# Fitting a minibinder to a Pseudomonas phosphatase

How does a small protein hold on to a surface that mixes charged side chains, hydrophobic patches and exposed backbone? Covering the greasy parts sheds water, but any polar group buried along the way needs a new partner. That is the problem posed by our target, a HAD family phosphatase from Pseudomonas.

The target sequence, possibly one domain of the protein: MNVLFDCDGTLVDSERLAFDAFQRVAREALAIELTPEMWIEDFLGFTRAHCLERLAVHFGSALPDNLPQLIVSTLRPMLEAQLLAIPGAEETLRKIALPKFIVSNASVGHIEFVLGKAGLTEHFSSFHSPTAGKARPKPAPDVYLNAVADLGLTPAECIAVEDSVPGVQAAVAAGLTVIAFASQVPKHRLQTEGAHYVVENFSEIARVIEQICDARTQCAMPPLEAGALA

Our starting minibinder, 86 residues long: MPLSEEEARRAARELLEALRAQGSEKWLSFMLRRGLEAASEEEIAEEVEDFLWFAFGRDAPVYSDEQSQQIAEELAEMYRRGEIRE

Every structure and binding outcome here comes from computation, not measurement. We compare each mutant with the reference, the best design so far, and mutations are always in the binder.

## Serine 24 to tyrosine, tryptophan 27 to histidine, alanine 38 to tryptophan

These mutations greatly weaken predicted binding. In the reference, Ser24 and Trp27 hydrogen-bond to target Glu112, and Ala38 rests against target Gly133 and Lys134. The mutant cannot be placed reliably, so crowding by the larger residues is only a guess.

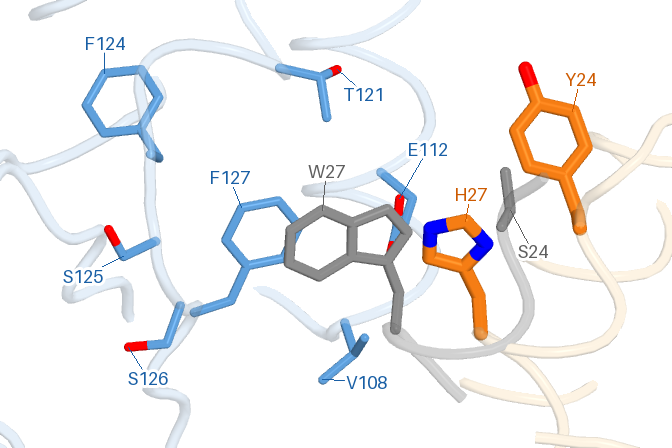
Tryptophan 27 to histidine and serine 24 to tyrosine near target Glu112 and Phe127, with old side chains gray, new ones orange and target residues blue. In every panel, a dashed line is a polar contact in that particular model; the description keeps to bonds found in a majority of the models.

## Arginine 34 to asparagine, glutamate 49 to tryptophan, tryptophan 53 to lysine

With this trio, binding should weaken sharply. Arg34 forms a salt bridge with target Asp150, Glu49 pairs with target Arg48 and Arg76, and Trp53 lies against target Arg76 and Phe113. No dependable complex emerges afterward; removing an acid and adding a base beside arginines plausibly hurts.

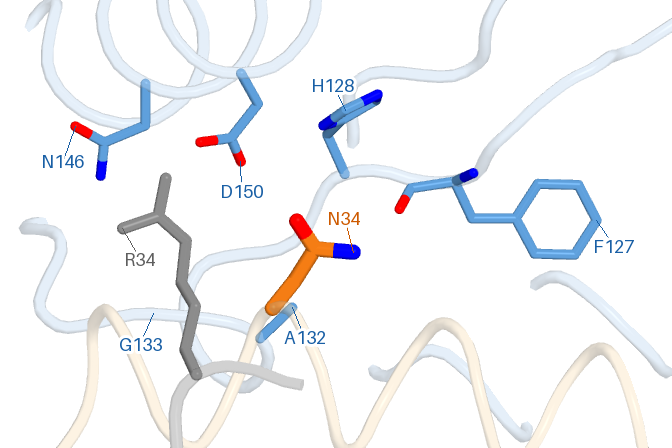
Arginine 34 to asparagine, overlaid on the reference pose near target Ala132 and Asp150.

## Arginine 34 to glycine

By the model's account, this mutation likely has little effect on binding. Glycine gives up the salt bridge to target Asp150 and a hydrogen bond to the backbone of target Ala132, which it now only grazes. Those attractive-looking contacts seem dispensable, but the reference stays as it is.

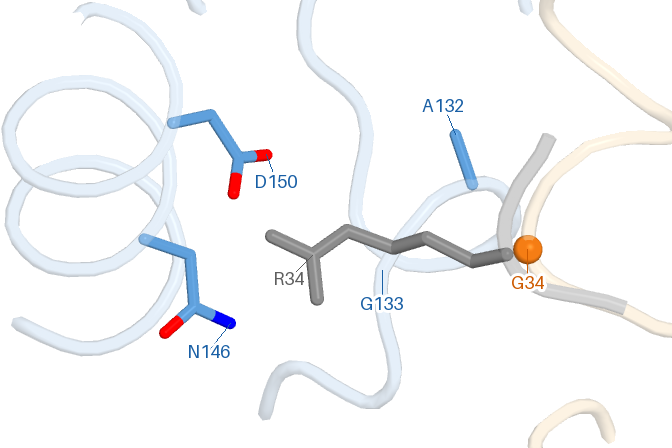
Arginine 34 to glycine near target Ala132 and Asp150.

## Glutamate 43 to tyrosine

Tyrosine here greatly weakens predicted binding. Glu43, on the binder's third helix, sits against target Thr131. The mutant's position is uncertain, perhaps because a ring fits poorly beside that target loop.

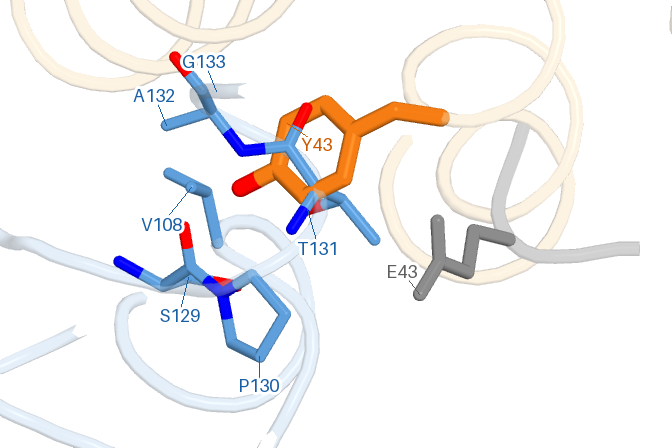
Glutamate 43 to tyrosine, overlaid on the reference pose near target Thr131.

## Lysine 26 to glutamate, glutamate 46 to isoleucine, phenylalanine 51 to glycine

When these are applied, binding should weaken. Lys26 has no steady partner, but Glu46 pairs with target Arg48, and Phe51 covers target Val108 and Gly109. Losing either the charge or the ring could matter, though no trustworthy arrangement shows which.

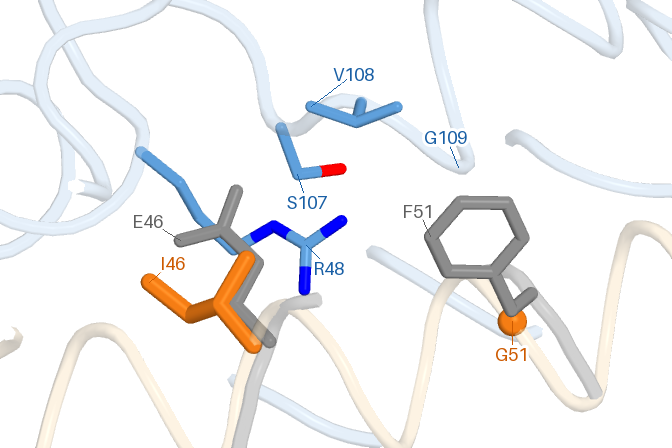
Glutamate 46 to isoleucine and phenylalanine 51 to glycine near target Arg48, Val108 and Gly109.

## Phenylalanine 54 to leucine

The model says leucine likely enhances binding. Both side chains meet target Glu112 and Phe113, while binder Ser24 and Trp27 actually lose some packing, so the contacts do not explain the gain. Perhaps a smaller, flexible hydrophobe fits more comfortably. We carry Leu54 forward.

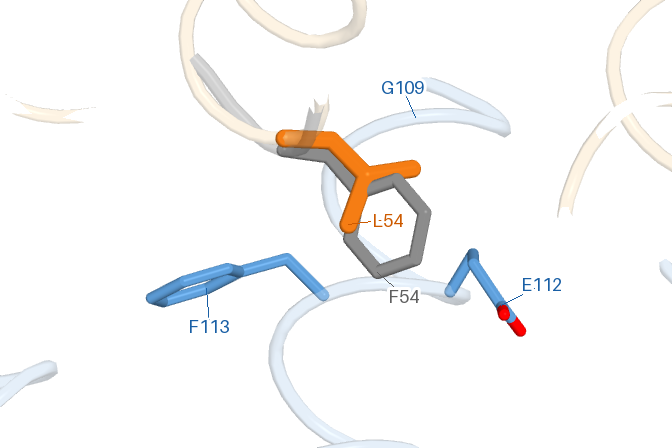
Phenylalanine 54 to leucine near target Glu112 and Phe113.

## Glutamate 43 to arginine

Arginine severely weakens computed binding. Where Glu43 touches target Thr131, we now have a longer side chain of opposite charge, and no convincing complex. As with tyrosine, the loop may simply suit glutamate's shape and charge better.

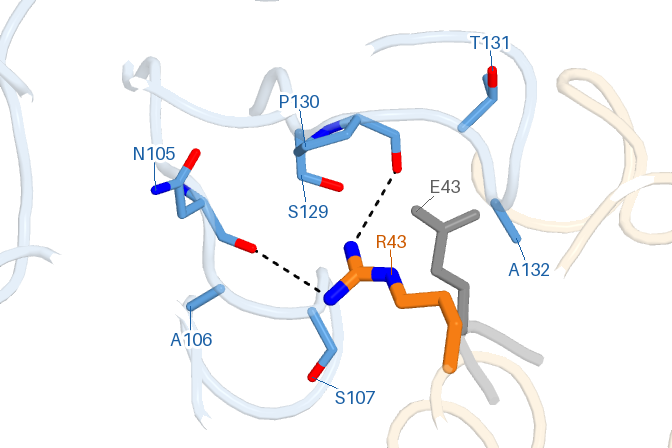
Glutamate 43 to arginine near target Pro130 and Thr131.

## Glutamate 46 to glutamine, glutamate 47 to aspartate, glutamate 49 to tyrosine

With these mutations, binding should fall steeply. Glu46 and Glu49 lose the charges that pair with target Arg48. Glu47 hydrogen-bonds to the backbone of target Val108 and Gly109, which aspartate, one carbon shorter, may not reach. The new contacts remain unresolved.

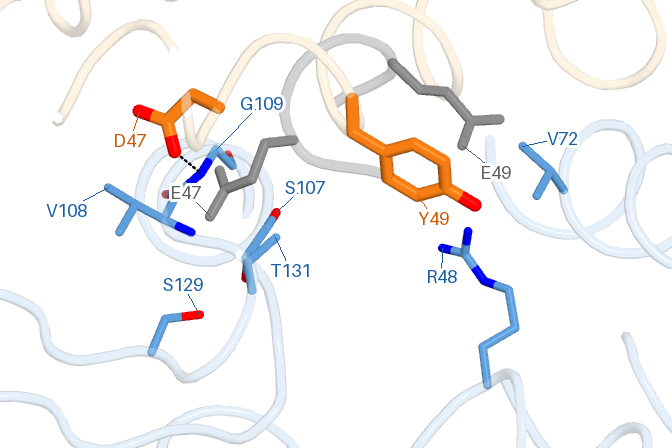
Glutamate 47 to aspartate and glutamate 49 to tyrosine near target Arg48, Val108 and Gly109.

## Methionine 31 to phenylalanine, arginine 34 to glycine

According to the model, this pair likely enhances binding a great deal. Met31 only brushes target Val108, whereas Phe31 settles against target Thr131. Gly34 keeps faint contact with target Ala132, and binder Ser24 loses its hydrogen bond. Since glycine alone makes little difference in the starting design, the ring is the likelier contributor, though the two may cooperate. Both enter the reference.

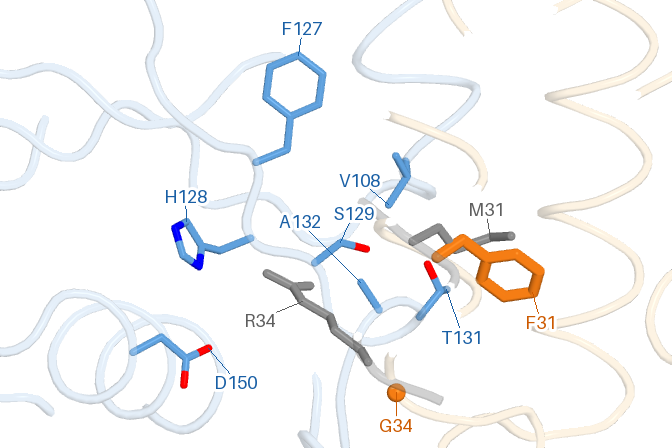
Methionine 31 to phenylalanine and arginine 34 to glycine near target Thr131 and Ala132.

## Glutamate 43 to asparagine, phenylalanine 51 to tyrosine

Together these greatly weaken predicted binding. Asn43 still meets target Thr131, and Tyr51 still covers target Val108 and Gly109. Elsewhere, binder Ser24 regains its hydrogen bond, while Glu46 loses its salt bridge to target Arg48. Lost charge or an awkward hydroxyl could be responsible.

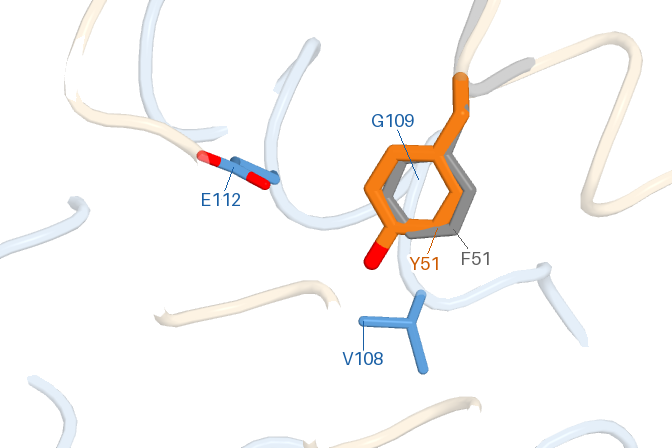
Phenylalanine 51 to tyrosine near target Val108 and Gly109.

## Glutamate 49 to lysine, aspartate 50 to leucine, tryptophan 53 to phenylalanine

Once these are made, binding should be far weaker. All three original residues engage target Arg76, and Asp50 also hydrogen-bonds to target Ser107. The mutant has no reliable placement, plausibly because a positive charge and a hydrophobe replace the arginine's acidic partners.

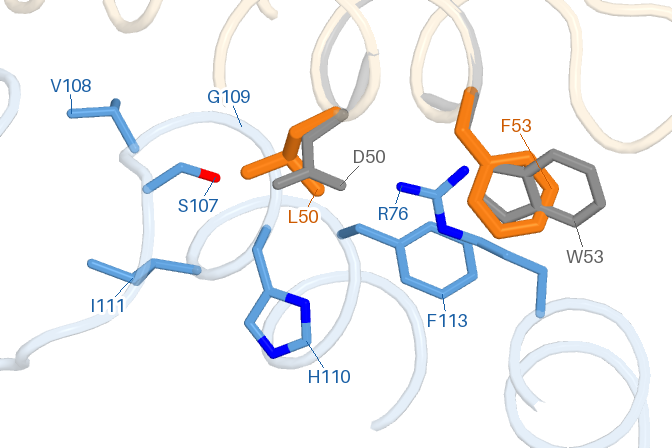
Aspartate 50 to leucine and tryptophan 53 to phenylalanine, overlaid on the reference pose near target Arg76, Ser107 and Phe113.

## Glutamate 49 to tryptophan

The model suggests tryptophan alone likely diminishes binding greatly. It keeps contact with target Val72 and makes a backbone hydrogen bond to target Arg76, but the salt bridges to target Arg48 and Arg76 vanish. Bulk apparently cannot stand in for charge here.

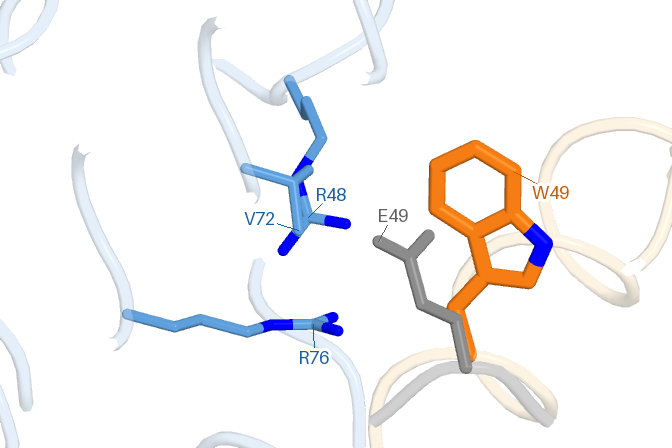
Glutamate 49 to tryptophan near target Arg48, Val72 and Arg76.

## Alanine 38 to lysine, alanine 39 to tyrosine, glutamate 43 to serine

This combination sharply weakens modelled binding. Ala38 nestles against target Gly133, while Lys38 merely skims that loop. Tyr39 gains packing against target Thr131, and Ser43 retains it. Notice that an added contact need not improve the whole.

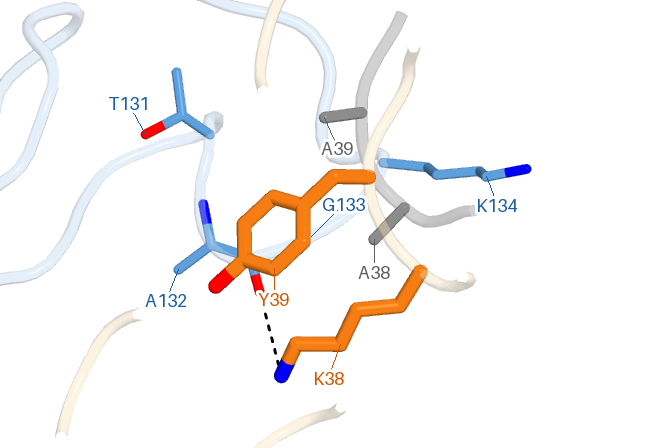
Alanine 38 to lysine and alanine 39 to tyrosine near target Thr131 through Lys134.

## Tryptophan 27 to phenylalanine, phenylalanine 30 to arginine, glycine 34 to alanine

With these three, binding should strengthen. Phe27 keeps the packing against target Val108, Glu112 and Phe127 without tryptophan's hydrogen bond. Where Phe30 touches target Ser126, Arg30 lies against target Val108 and hydrogen-bonds to the target's His128 and Phe127 backbone. Ala34 adds a methyl against target Ala132 and may steady its own helix. We cannot divide the credit, and all three go forward.

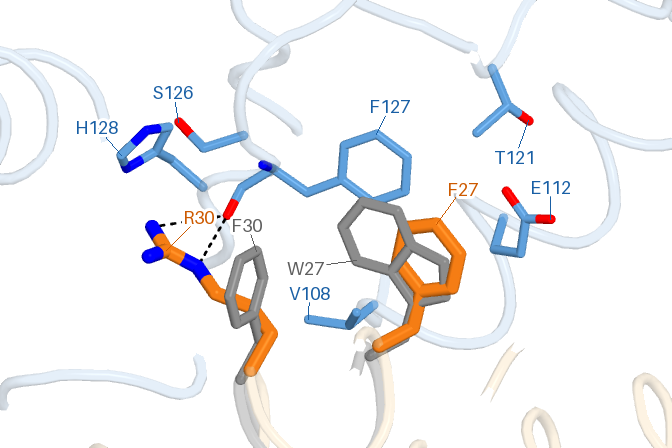
Tryptophan 27 to phenylalanine and phenylalanine 30 to arginine near target Val108, Phe127 and His128.

## Glutamate 46 to glycine

Glycine greatly weakens predicted binding. In this reference Glu46 leans on target Arg48; without it, the complex is poorly defined. Glycine removes both packing and nearby negative charge, and may also loosen the helix.

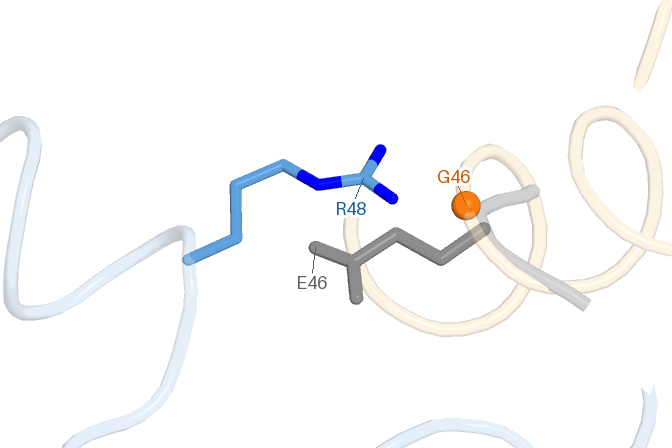
Glutamate 46 to glycine near target Arg48.

## Alanine 39 to glutamate, phenylalanine 51 to isoleucine

When both are applied, binding should drop steeply. Ala39 hardly reaches target Thr131, while Phe51 lies over target Val108 and Gly109. Branched isoleucine may cover that patch poorly, but we have no dependable structure to check.

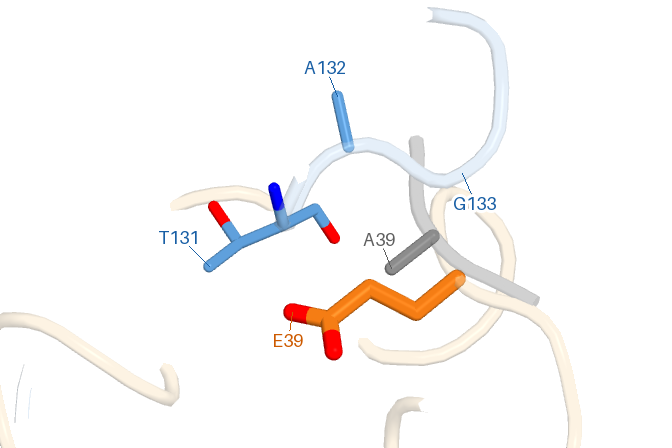
Alanine 39 to glutamate near target Thr131 and Ala132.

## Glutamate 42 to phenylalanine, glutamate 47 to isoleucine

In the model, this pair likely diminishes binding severely. Glu42 only grazes target Ala49, whereas Glu47 hydrogen-bonds to the backbone of target Val108 and Gly109. Isoleucine's side chain cannot do that, which may be why no clear binding mode appears.

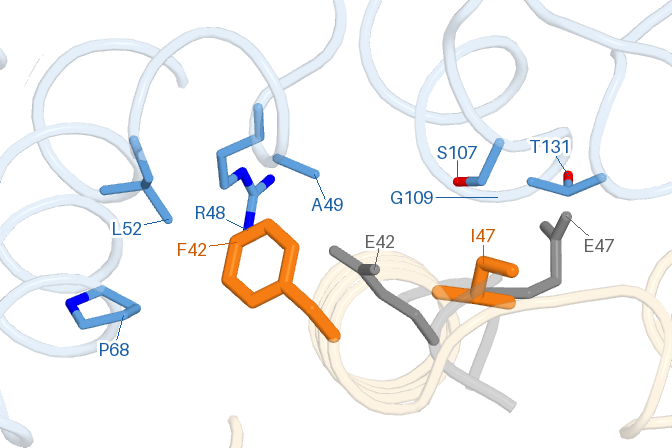
Glutamate 42 to phenylalanine and glutamate 47 to isoleucine near target Ala49, Ser107 and Gly109.

## Alanine 39 to leucine, leucine 54 to valine

These two greatly weaken computed binding. Leu39 gains packing against target Thr131, and Val54 still meets target Glu112 and Phe113. Despite some gains elsewhere, binder Phe31 trades target Thr131 for Val108, and binder Glu49 loses target Arg76. The cost may lie in that wider shift.

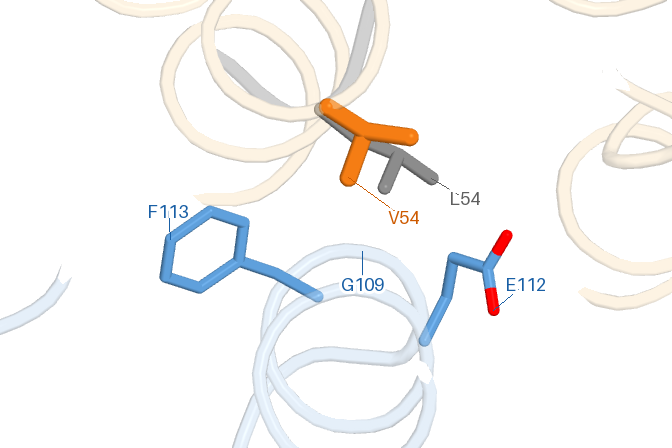
Leucine 54 to valine near target Glu112 and Phe113.

## What the target asks of a binder

The best design carries phenylalanine 54 to leucine, methionine 31 to phenylalanine, tryptophan 27 to phenylalanine, phenylalanine 30 to arginine and, by way of glycine, arginine 34 to alanine. It is predicted to bind far better than the start, with a confidently modelled interface.

Its sequence: MPLSEEEARRAARELLEALRAQGSEKFLSRFLRAGLEAASEEEIAEEVEDFLWLAFGRDAPVYSDEQSQQIAEELAEMYRRGEIRE

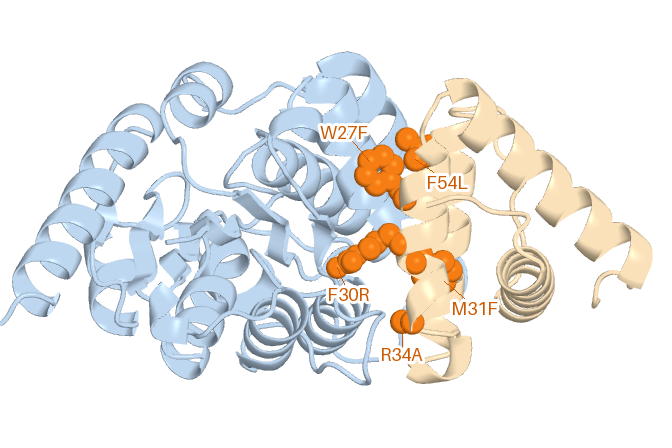
The final complex, with the target pale blue, the binder pale orange and side chains that differ from the start as orange spheres.

On the binder's third helix, the predictions favor acids: Glu46, Glu49 and Asp50 facing the target's Arg48 and Arg76 patch, Glu47 reaching the target backbone, and Glu43 beside target Thr131. Next to them, they favor hydrophobic Phe51, Trp53 and Leu54 across target Val108, Gly109 and Phe113. Single mutations support the choices at 43, 46, 49 and 54; the others rest on combinations.

On the second helix, the favored set is phenylalanine at 27 and 31, a hydrogen-bonding arginine at 30 and a small residue at 34. The predictions argue against stripping the interface acids, putting glycine at 46 and, more tentatively, enlarging the loop alanines at 38 and 39.